A glutamate lies among the alanines and leucines on one helical face of PBS lyase from Methanoregula, offering hydrogen bonds in a largely nonpolar patch. That face is the target of an antibody Fv.

Target sequence: MADITTLLSDLLKGSIAKRKAAAKALGTMSDDRVFPALAGALADPHPAVRCEAALALGRREDAASVPTLAKALRDDEPAVRAAALEALGRIRDPGSATLVIPLLHDREREVRIGAAVILGKLGNREAVAPLTGLKNDPFSEVRDAADEALRRLTK

Starting antibody: VH: QVQLVQSGAEVKKPGASVKVSCKASGYTFIFLYIHWVRQAPGQGLEWMGRIYLDSGNTKYAPRLQDRVTMTRDTSTSTVYMELSSLRSEDTAVYYCARSGLLFFGTYYWGQGTTVTVSS VL: DVVMTQSPLSLPVTLGQPASISCKSSQSVSNKKYSYRLNWFQQRPGQSPRRLIYEVFKLDSGVPDRFSGSGSGTDFTLKISRVEAEDVGVYYCMQRWDYPQTFGQGTRLEIK

Computed backbone of the complex, before any changes:
């Protein structure tokens, strides 16, 4: 296993490839320095590093990461918003549904699909009304995702 | 890292069926969509369909929908593509591919499975 | 189905020189509110395809910056600024705007 001090240094000072790899590896570790480092990496100038930081926070499966991931849900890059959705789905805190619901109106259809999927998995019935409105989405893939999420929430 | 590992080469007679497996191993995502793409010898790529691993929902290319069936086993992160009523024209390399995280991340392709249909 | 038409289908290039591949779609693969759904793939001899470019312009991870994509509407271009020996292979554009997803015919790039 790589030494945590090396990984923390790589995350701050490394190339894009090293910063991505460090974020991924740190996500599997339980050291107290991991969470602040990954949270900081959500502000990395490169979207690939921000994606990996979000995914790493999700792998920790800790609801304490939810407020930090809320920032990534508003990232300019749709790939980062998708990574934040994946992370919240892995954490599975039903209270995070209120953070995900606005992404049902995201400009990118893939983000709207992801938001619908995650809301179905989170199990919070507050999502039923917003998902019902998504049945009017212009893209069939988004409508299908909303239908599946509604089936999960109302069964 | 995600890897897609496919089952081995198959030789079939016309009229038979073939079932090819594709196992997603390593780090996996909630958003795991598996596509199947085939390539006849000397020809280009043809999209066959896709399956969402979690729900089993499928979409198939209209040309193949009467003969193709895709299924999954969520416990092993494996998808299957079955093509029935085989013809010599179905001789091809069959690839599974994972689209990126909601189509934004890196695509991962399996190694390909050669299916030969001959009498 | 959305038809993707590539040109040229065969592209001999002198090592170190630029290359350009055109891809035209039979209908728009975006609208004014949404990103383009146009990808470029490379298939080296004997290998599985790999994605080079997504959303018309964006390089996939690990792809050298001598590759670039451009275009809008129905007209898209893949460029290689300086062709290297490892670039030999077949290049495909692909749309995922509408089902079924469709590929161009492929452009075979060869060194003269």
């Amino acid at each position: 296993m790589a030494d945590i001090t090396t990984l923390l240094s790589d995350l701050l000072k490394g190339s894009i490839a090293k910063r991505k790899a460090a974020a991924k590896a740190l996500g599997t570790m339980s050291d107290d320095r991991v969470f602040p480092a990954l949270a900081g990496a959500l502000a990395d100038p490169h979207p690939a590093v921000r994606c990996e930081a979000a995914l790493a926070l999700g792998r920790r499966e800790d609801a304490a990461s939810v407020p930090t991931l809320a920032k990534a849900l508003r990232d300019d890059e749709p790939a980062v918003r998708a990574a934040a959705l994946e992370a919240l789905g892995r954490i599975r805190d039903p209270g995070s549904a209120t953070l995900v619901i606005p992404l049902l109106h995201d400009r990118e259809r893939e983000v709207r699909i992801g938001a619908a999927v995650i809301l179905g998995k989170l199990g919070n019935r507050e999502a039923v009304a917003p998902l019902t409105g998504l049945k009017n989405d212009p893209f069939s893939e988004v409508r299908d995702a909303a239908d599946e999420a509604l089936r999960r929430l109302t069964k | 890292q995600v890897q897609l590992v496919q089952s081995g080469a198959e030789v079939k007679k016309p009229g038979a069926s073939v079932k090819v497996s594709c196992k997603a191993s390593g780090y996996t995502f909630i958003f795991l969509y598996i596509h199947w793409v085939r390539q006849a010898p000397g020809q280009g790529l043809e999209w066959m369909g896709r399956i969402y691993l979690d729900s089993g929902n499928t979409k198939y290319a209209p040309r193949l929908q009467d003969r193709v069936t895709m299924t999954r086993d969520t416990s092993t992160s494996t998808v299957y593509m079955e093509l029935s009523s085989l013809r010599s024209e179905d001789t091809a390399v069959y690839y599974c591919a994972r689209s990126g995280l909601l189509f934004f991340g890196t695509y991962y392709w399996g190694q390909g499975t050669t299916v030969t249909v001959s009498s | 189905d959305v038809v993707m038409t590539q040109s040229p289908l065969s592209l001999p290039v002198t090592l170190g020189q630029p290359a350009s591949i055109s891809c035209k779609s039979s209908q728009s693969v975006s609208n004014k509110k949404y990103s383009y759904r146009l990808n470029w793939f490379q298939q080296r001899p004997g290998q599985s395809p790999r994605r080079l470019i997504y959303e018309v312009f964006k390089l996939d991870s690990g792809v050298p910056d001598r590759f670039s994509g451009s275009g809008s509407g129905t007209d898209f271009t893949l460029k290689i600024s300086r062709v290297e020996a490892e670039d030999v292979g077949v290049y495909y554009c692909m749309q995922r705007w509408d089902y079924p997803q469709t590929f161009g015919q492929g452009t075979r790039l060869e060194i003269k």

Antibody residues are marked HC (heavy chain) or LC (light chain) and numbered sequentially along each chain. Unmarked residues, such as that glutamate, E86, belong to the target. All structures and binding effects here are computed, and none has been tested experimentally.

Is the variant with HC F104->Y, LC R96->N and LC W97->F going to bind worse? Yes, it is predicted to. The tyrosine hydrogen-bonds to E86 but leaves P78, E110 and V111, while the light chain loses a salt bridge to E110 and some packing on F139. No single mutation can be blamed, and the starting design remains the current lead.

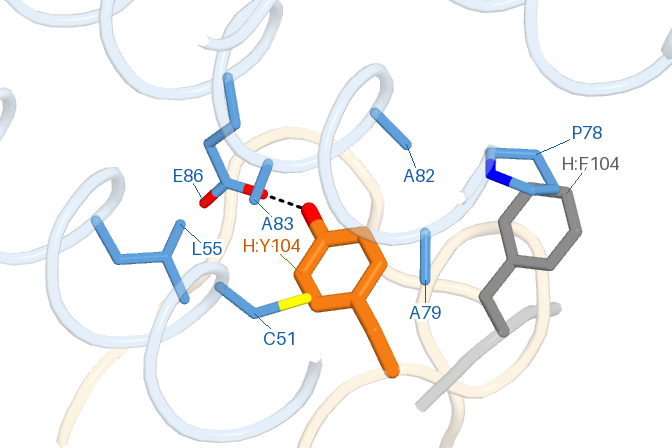
HC F104->Y, old side chain gray and new orange, with target residues including L55, A82 and E86 in blue. In every panel, a dashed line is a polar contact in that particular model; some don't hold up in repeat predictions, and the text doesn't count them.

Is binding lost with HC F104->K and LC W97->Y? Yes, predicted binding declines steeply. The tyrosine keeps the tryptophan's contacts, but the lysine trades broad packing for a salt bridge with E86, and HC F29 and HC I30 lose contacts with that glutamate. Neither mutation is kept.

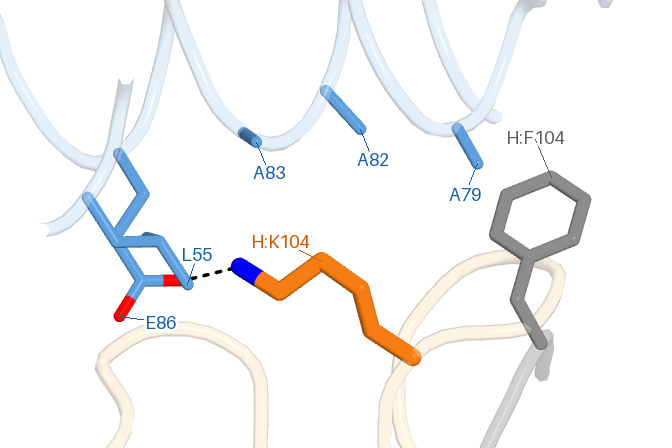
HC F104->K near A82 and E86, with the old binder laid onto the new pose.

What happens to affinity with HC F104->K alone? Predicted affinity falls, though less than in the previous round. The ring covered P78, A79, A82, E110 and V111, whereas lysine only grazes L55. A charge probably suits this mostly nonpolar patch poorly, and phenylalanine stays.

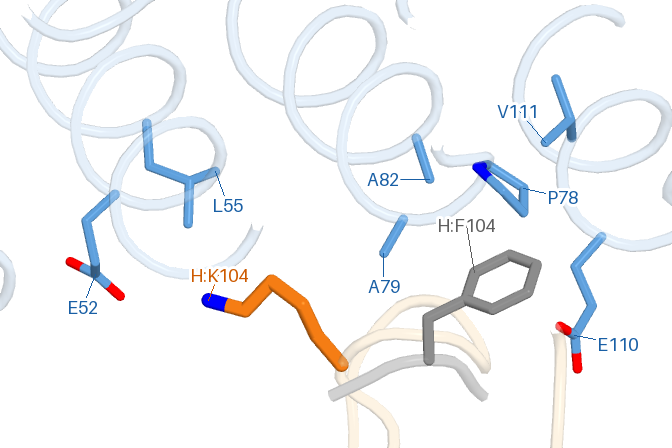
HC F104->K with L55, P78, A79 and A82.

Keep, cut or indifferent on LC R96->Q? Indifferent; modeled binding is flat, so arginine stays. Glutamine gives up the E110 salt bridge and a backbone hydrogen bond to R109, but also removes a positive charge beside R109. These effects may cancel.

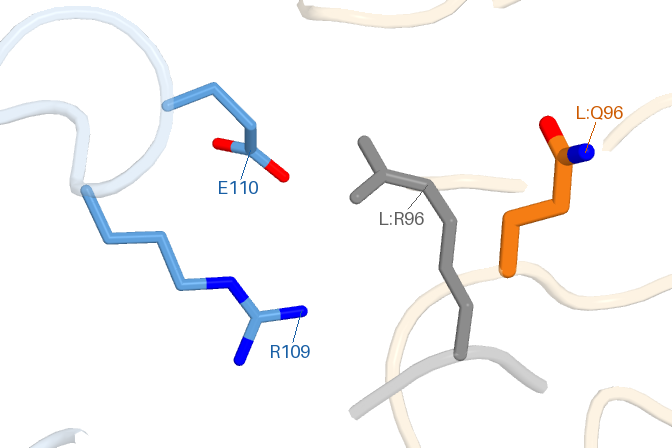
LC R96->Q beside R109 and E110.

Do HC F31->L and LC N31->Y leave the antibody binding the target better or worse? Better, by prediction, and both enter the current lead. Leucine keeps the ring's contacts with L85, E86, G114, V117 and I118. Tyrosine reaches P138, where asparagine had no lasting contact. That added surface may help, though neither mutation is tested alone.

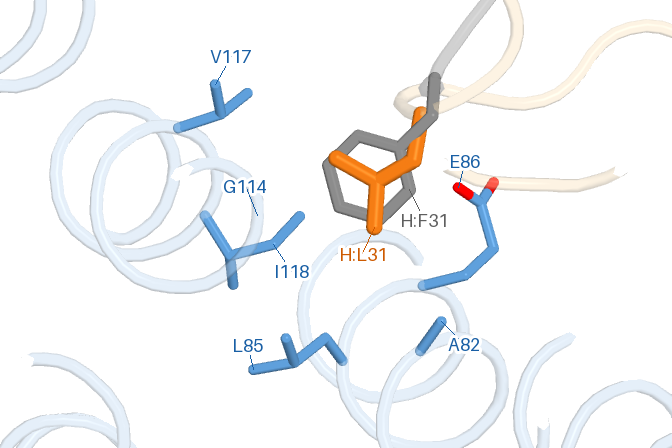
HC F31->L among L85, E86, G114, V117 and I118.

Would ordering LC R37->Y give a better binder? Yes, a better one is expected, and the mutation is carried forward. Arginine formed salt bridges with E108 and E110 but pressed against the positive R109. Tyrosine rests on R109 and F139, plausibly relieving that repulsion, while LC D98 and LC Y99 gain hydrogen bonds to S140 and E141.

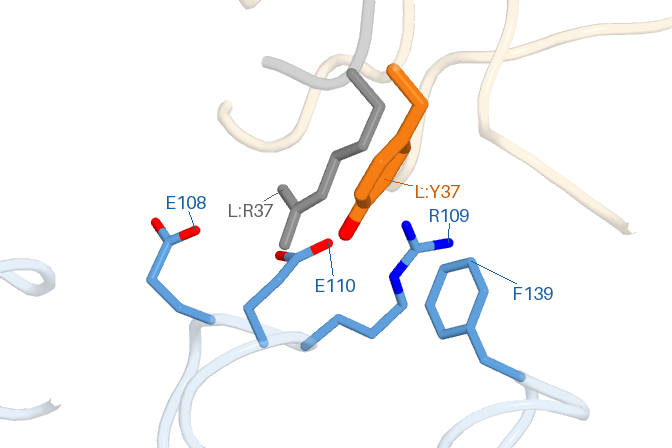
LC R37->Y with E108, R109, E110 and F139.

Is the variant with HC F104->M, LC Y34->D and LC Y99->R going to bind worse? No, about equally in the model. Methionine retains only A79 of the ring's contacts, and aspartate loosens the packing on R107. Arginine replaces a hydrogen bond to E141 with salt bridges to E141 and D144, perhaps compensating. The current lead stands.

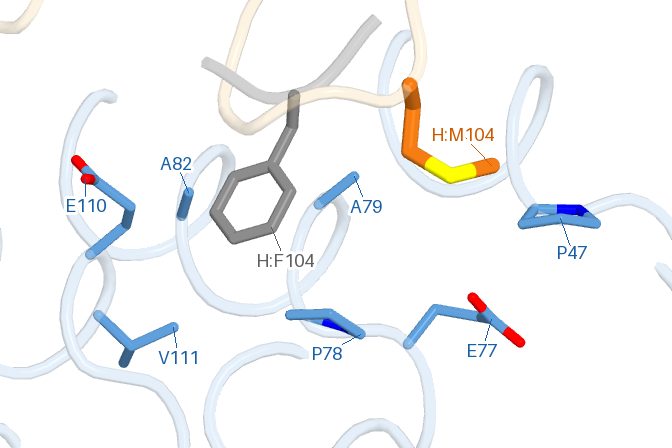
HC F104->M near P78, A79 and A82.

Is binding lost with HC I30->M and HC F104->D? Yes, computed binding declines, and both are dropped. Methionine keeps the backbone bond to E86 and exchanges I118 for R90. Aspartate holds none of the ring's contacts, which again suggests that charge is unwelcome there.

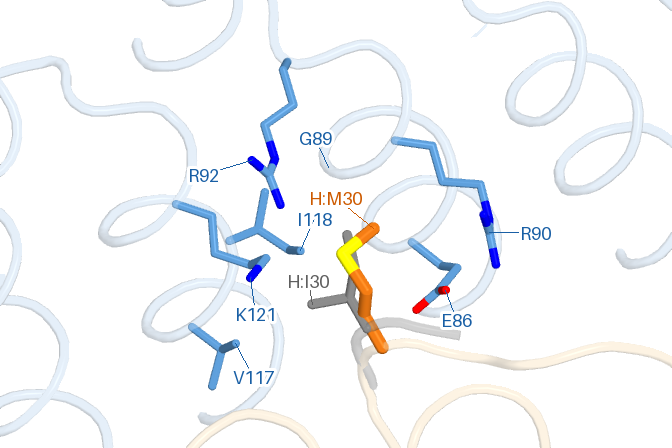
HC I30->M among E86, R90, I118 and K121.

What happens to affinity when HC L101->H and LC R96->S are introduced? Predicted affinity falls, so neither is kept. Histidine meets I113 instead of L55 and E86, and serine loses the E110 salt bridge. Glutamine shed that bridge without apparent cost, so histidine is the likelier, though unproven, cause.

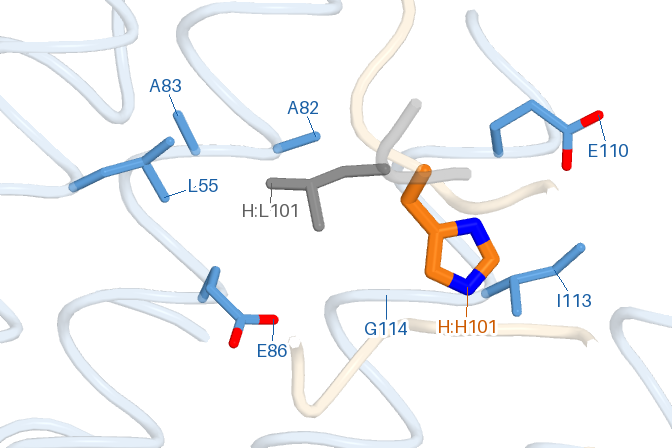
HC L101->H with L55, E86 and I113.

What is the call on HC Y27->Q with LC W97->E: keep, cut or indifferent? Indifferent; predicted binding is level, and the current lead is unchanged. Glutamine leaves K24 but stays on R59 and adds a hydrogen bond to it. Glutamate largely releases R109 and F139, a loss that a new salt bridge from LC R96 to E141 may offset.

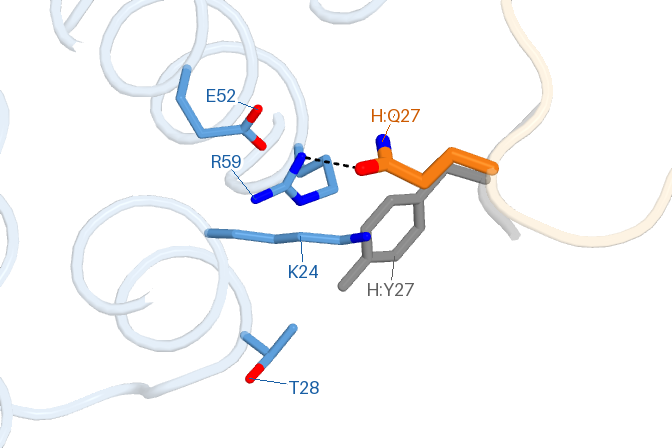
HC Y27->Q near K24 and R59.

With HC T28->H and HC F104->Y, does the antibody bind the target better or worse than the current lead? Neither; binding looks about equal in the model, and the mutations are not adopted. Histidine, like threonine, only brushes the target. Tyrosine keeps the ring's packing except on V111 and hydrogen-bonds to E108, so the hydroxyl seems tolerable in this setting.

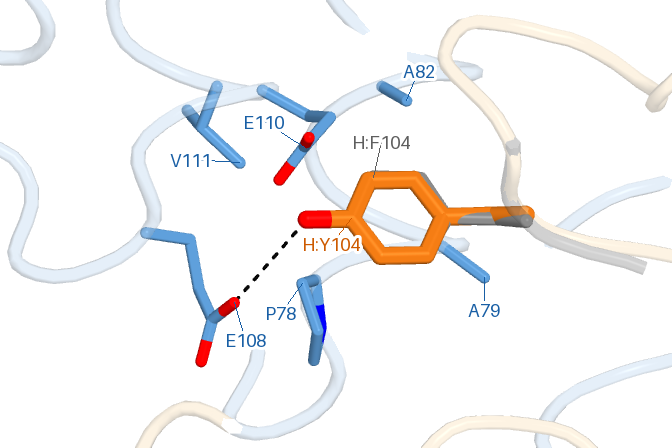
HC F104->Y with P78, A79, A82 and E108.

Would ordering HC F29->Y, HC L102->I and LC S35->K give a better binder? Yes, by prediction, and all three join the current lead. Tyrosine stays on L55 and E86 and adds a hydrogen bond to R59. Lysine pairs with E108, which serine hardly reached. Isoleucine sits on L55, A82 and A83 instead of E110 and G114, while HC L101 moves onto P78, A79 and E110. Any of these changes could contribute.

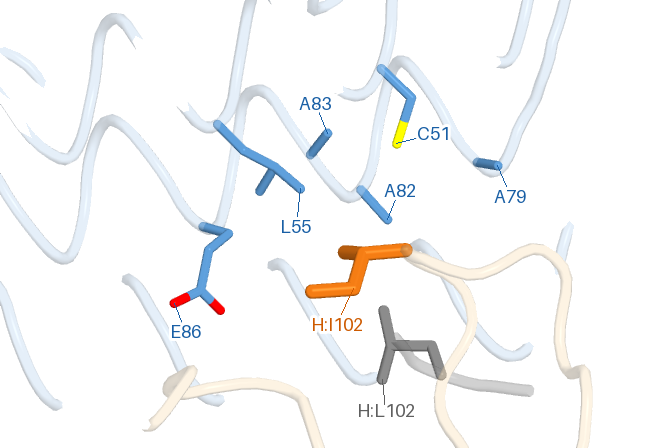
HC L102->I near L55, A82 and A83, with the old binder laid onto the new pose.

Is the variant with HC L31->V, LC K35->H and LC Y37->F going to bind worse? Yes, it is predicted to bind far worse and is discarded. The old residues supplied packing around G114 and I118, the E108 salt bridge, and packing on R109 and F139. The variant cannot be placed reliably on the target, so no new contacts can explain the drop.

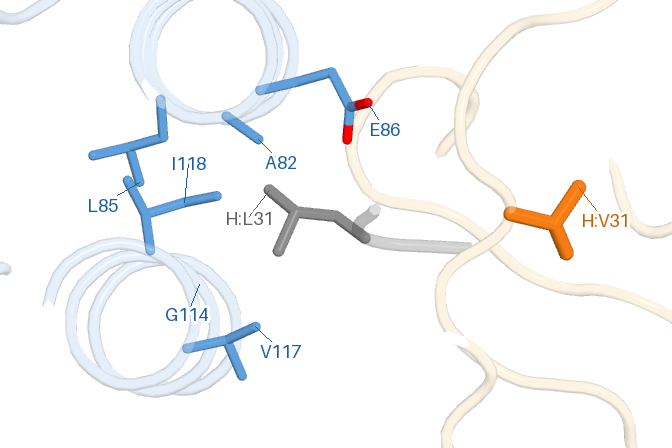
HC L31->V near E86, V117 and I118, with the variant laid onto the earlier design's pose.

Is binding lost with LC R96->N and LC W97->F? No, modeled binding is preserved, and the current lead stays as it is. The E110 salt bridge goes, but both new residues form backbone hydrogen bonds with R109, and phenylalanine still covers F139. The first round's loss may therefore reflect its particular combination or the different sequence around it.

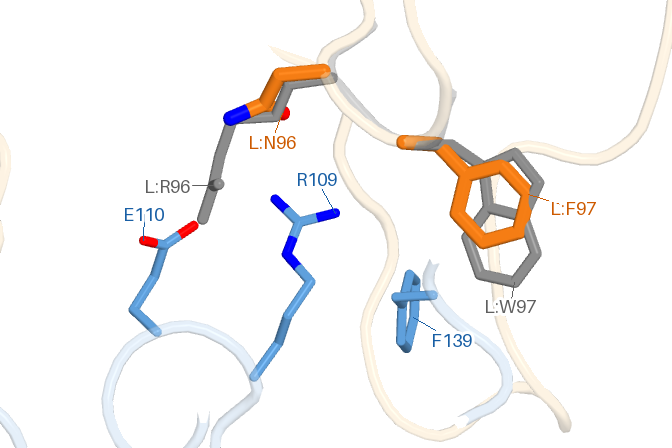
LC R96->N and LC W97->F with R109, E110 and F139.

What happens to affinity with HC I30->D? Computed affinity falls, and isoleucine stays. Aspartate keeps the backbone bond to E86 and gains a salt bridge with K121, but gives up packing on E86, G89 and I118. It also puts a negative charge beside E86, and these costs apparently outweigh the new ion pair.

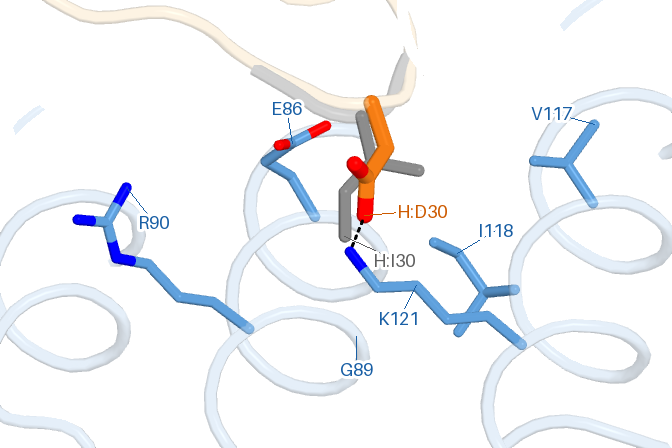
HC I30->D among E86, G89, I118 and K121.

Keep, cut or indifferent on HC L31->I, HC K59->E and LC R96->F? Cut; predicted binding worsens greatly. Isoleucine keeps the backbone bond to E86 but packs only against V117, losing G114 and I118. Glutamate turns the D144 salt bridge into a meeting of like charges, and phenylalanine loses the E110 bridge. Their shares cannot be separated.

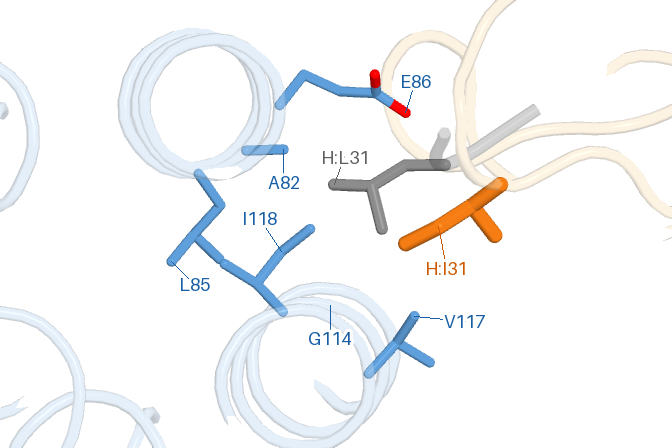
HC L31->I with E86, G114, V117 and I118.

The best design carries HC F29->Y, HC F31->L, HC L102->I, LC N31->Y, LC S35->K and LC R37->Y. It is confidently placed on the target and predicted to bind far better than the starting antibody.

Final sequence: VH: QVQLVQSGAEVKKPGASVKVSCKASGYTYILLYIHWVRQAPGQGLEWMGRIYLDSGNTKYAPRLQDRVTMTRDTSTSTVYMELSSLRSEDTAVYYCARSGLIFFGTYYWGQGTTVTVSS VL: DVVMTQSPLSLPVTLGQPASISCKSSQSVSYKKYKYYLNWFQQRPGQSPRRLIYEVFKLDSGVPDRFSGSGSGTDFTLKISRVEAEDVGVYYCMQRWDYPQTFGQGTRLEIK

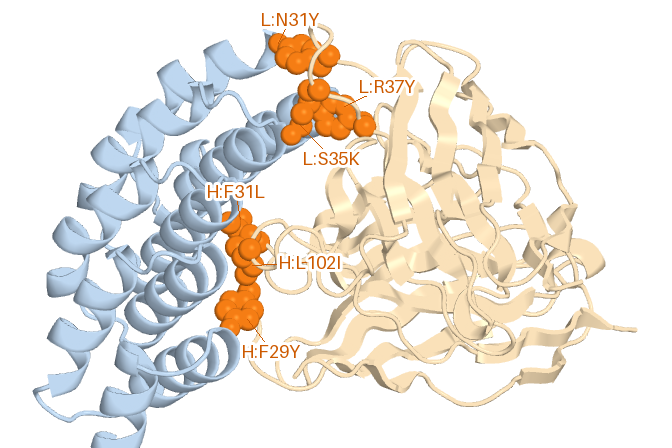
The final complex, target pale blue and binder pale orange, with side chains that differ from the start as orange spheres.

For this target, the predictions favor a nonpolar center. HC I30 and HC L31 hold E86 through backbone hydrogen bonds while packing around I118. HC L101, HC I102 and HC F104 cover the alanine-rich surface nearby, and HC Y29 combines packing with a hydrogen bond to R59. In the light chain, they favor tyrosine at LC 37 against R109 and F139, with LC Y31 extending the contact to P138. Around the edge, HC D54, HC K59 and LC K35 meet opposite charges at K121, D144 and E108, while LC 96 and LC 97 appear more tolerant of change.

The predictions argue against charge at HC 104 and aspartate at HC 30, even where a salt bridge forms. More tentatively, since these appear only alongside other mutations, they disfavor the beta-branched valine and isoleucine at HC 31, histidine at HC 101, and an acid at HC 59 facing D144.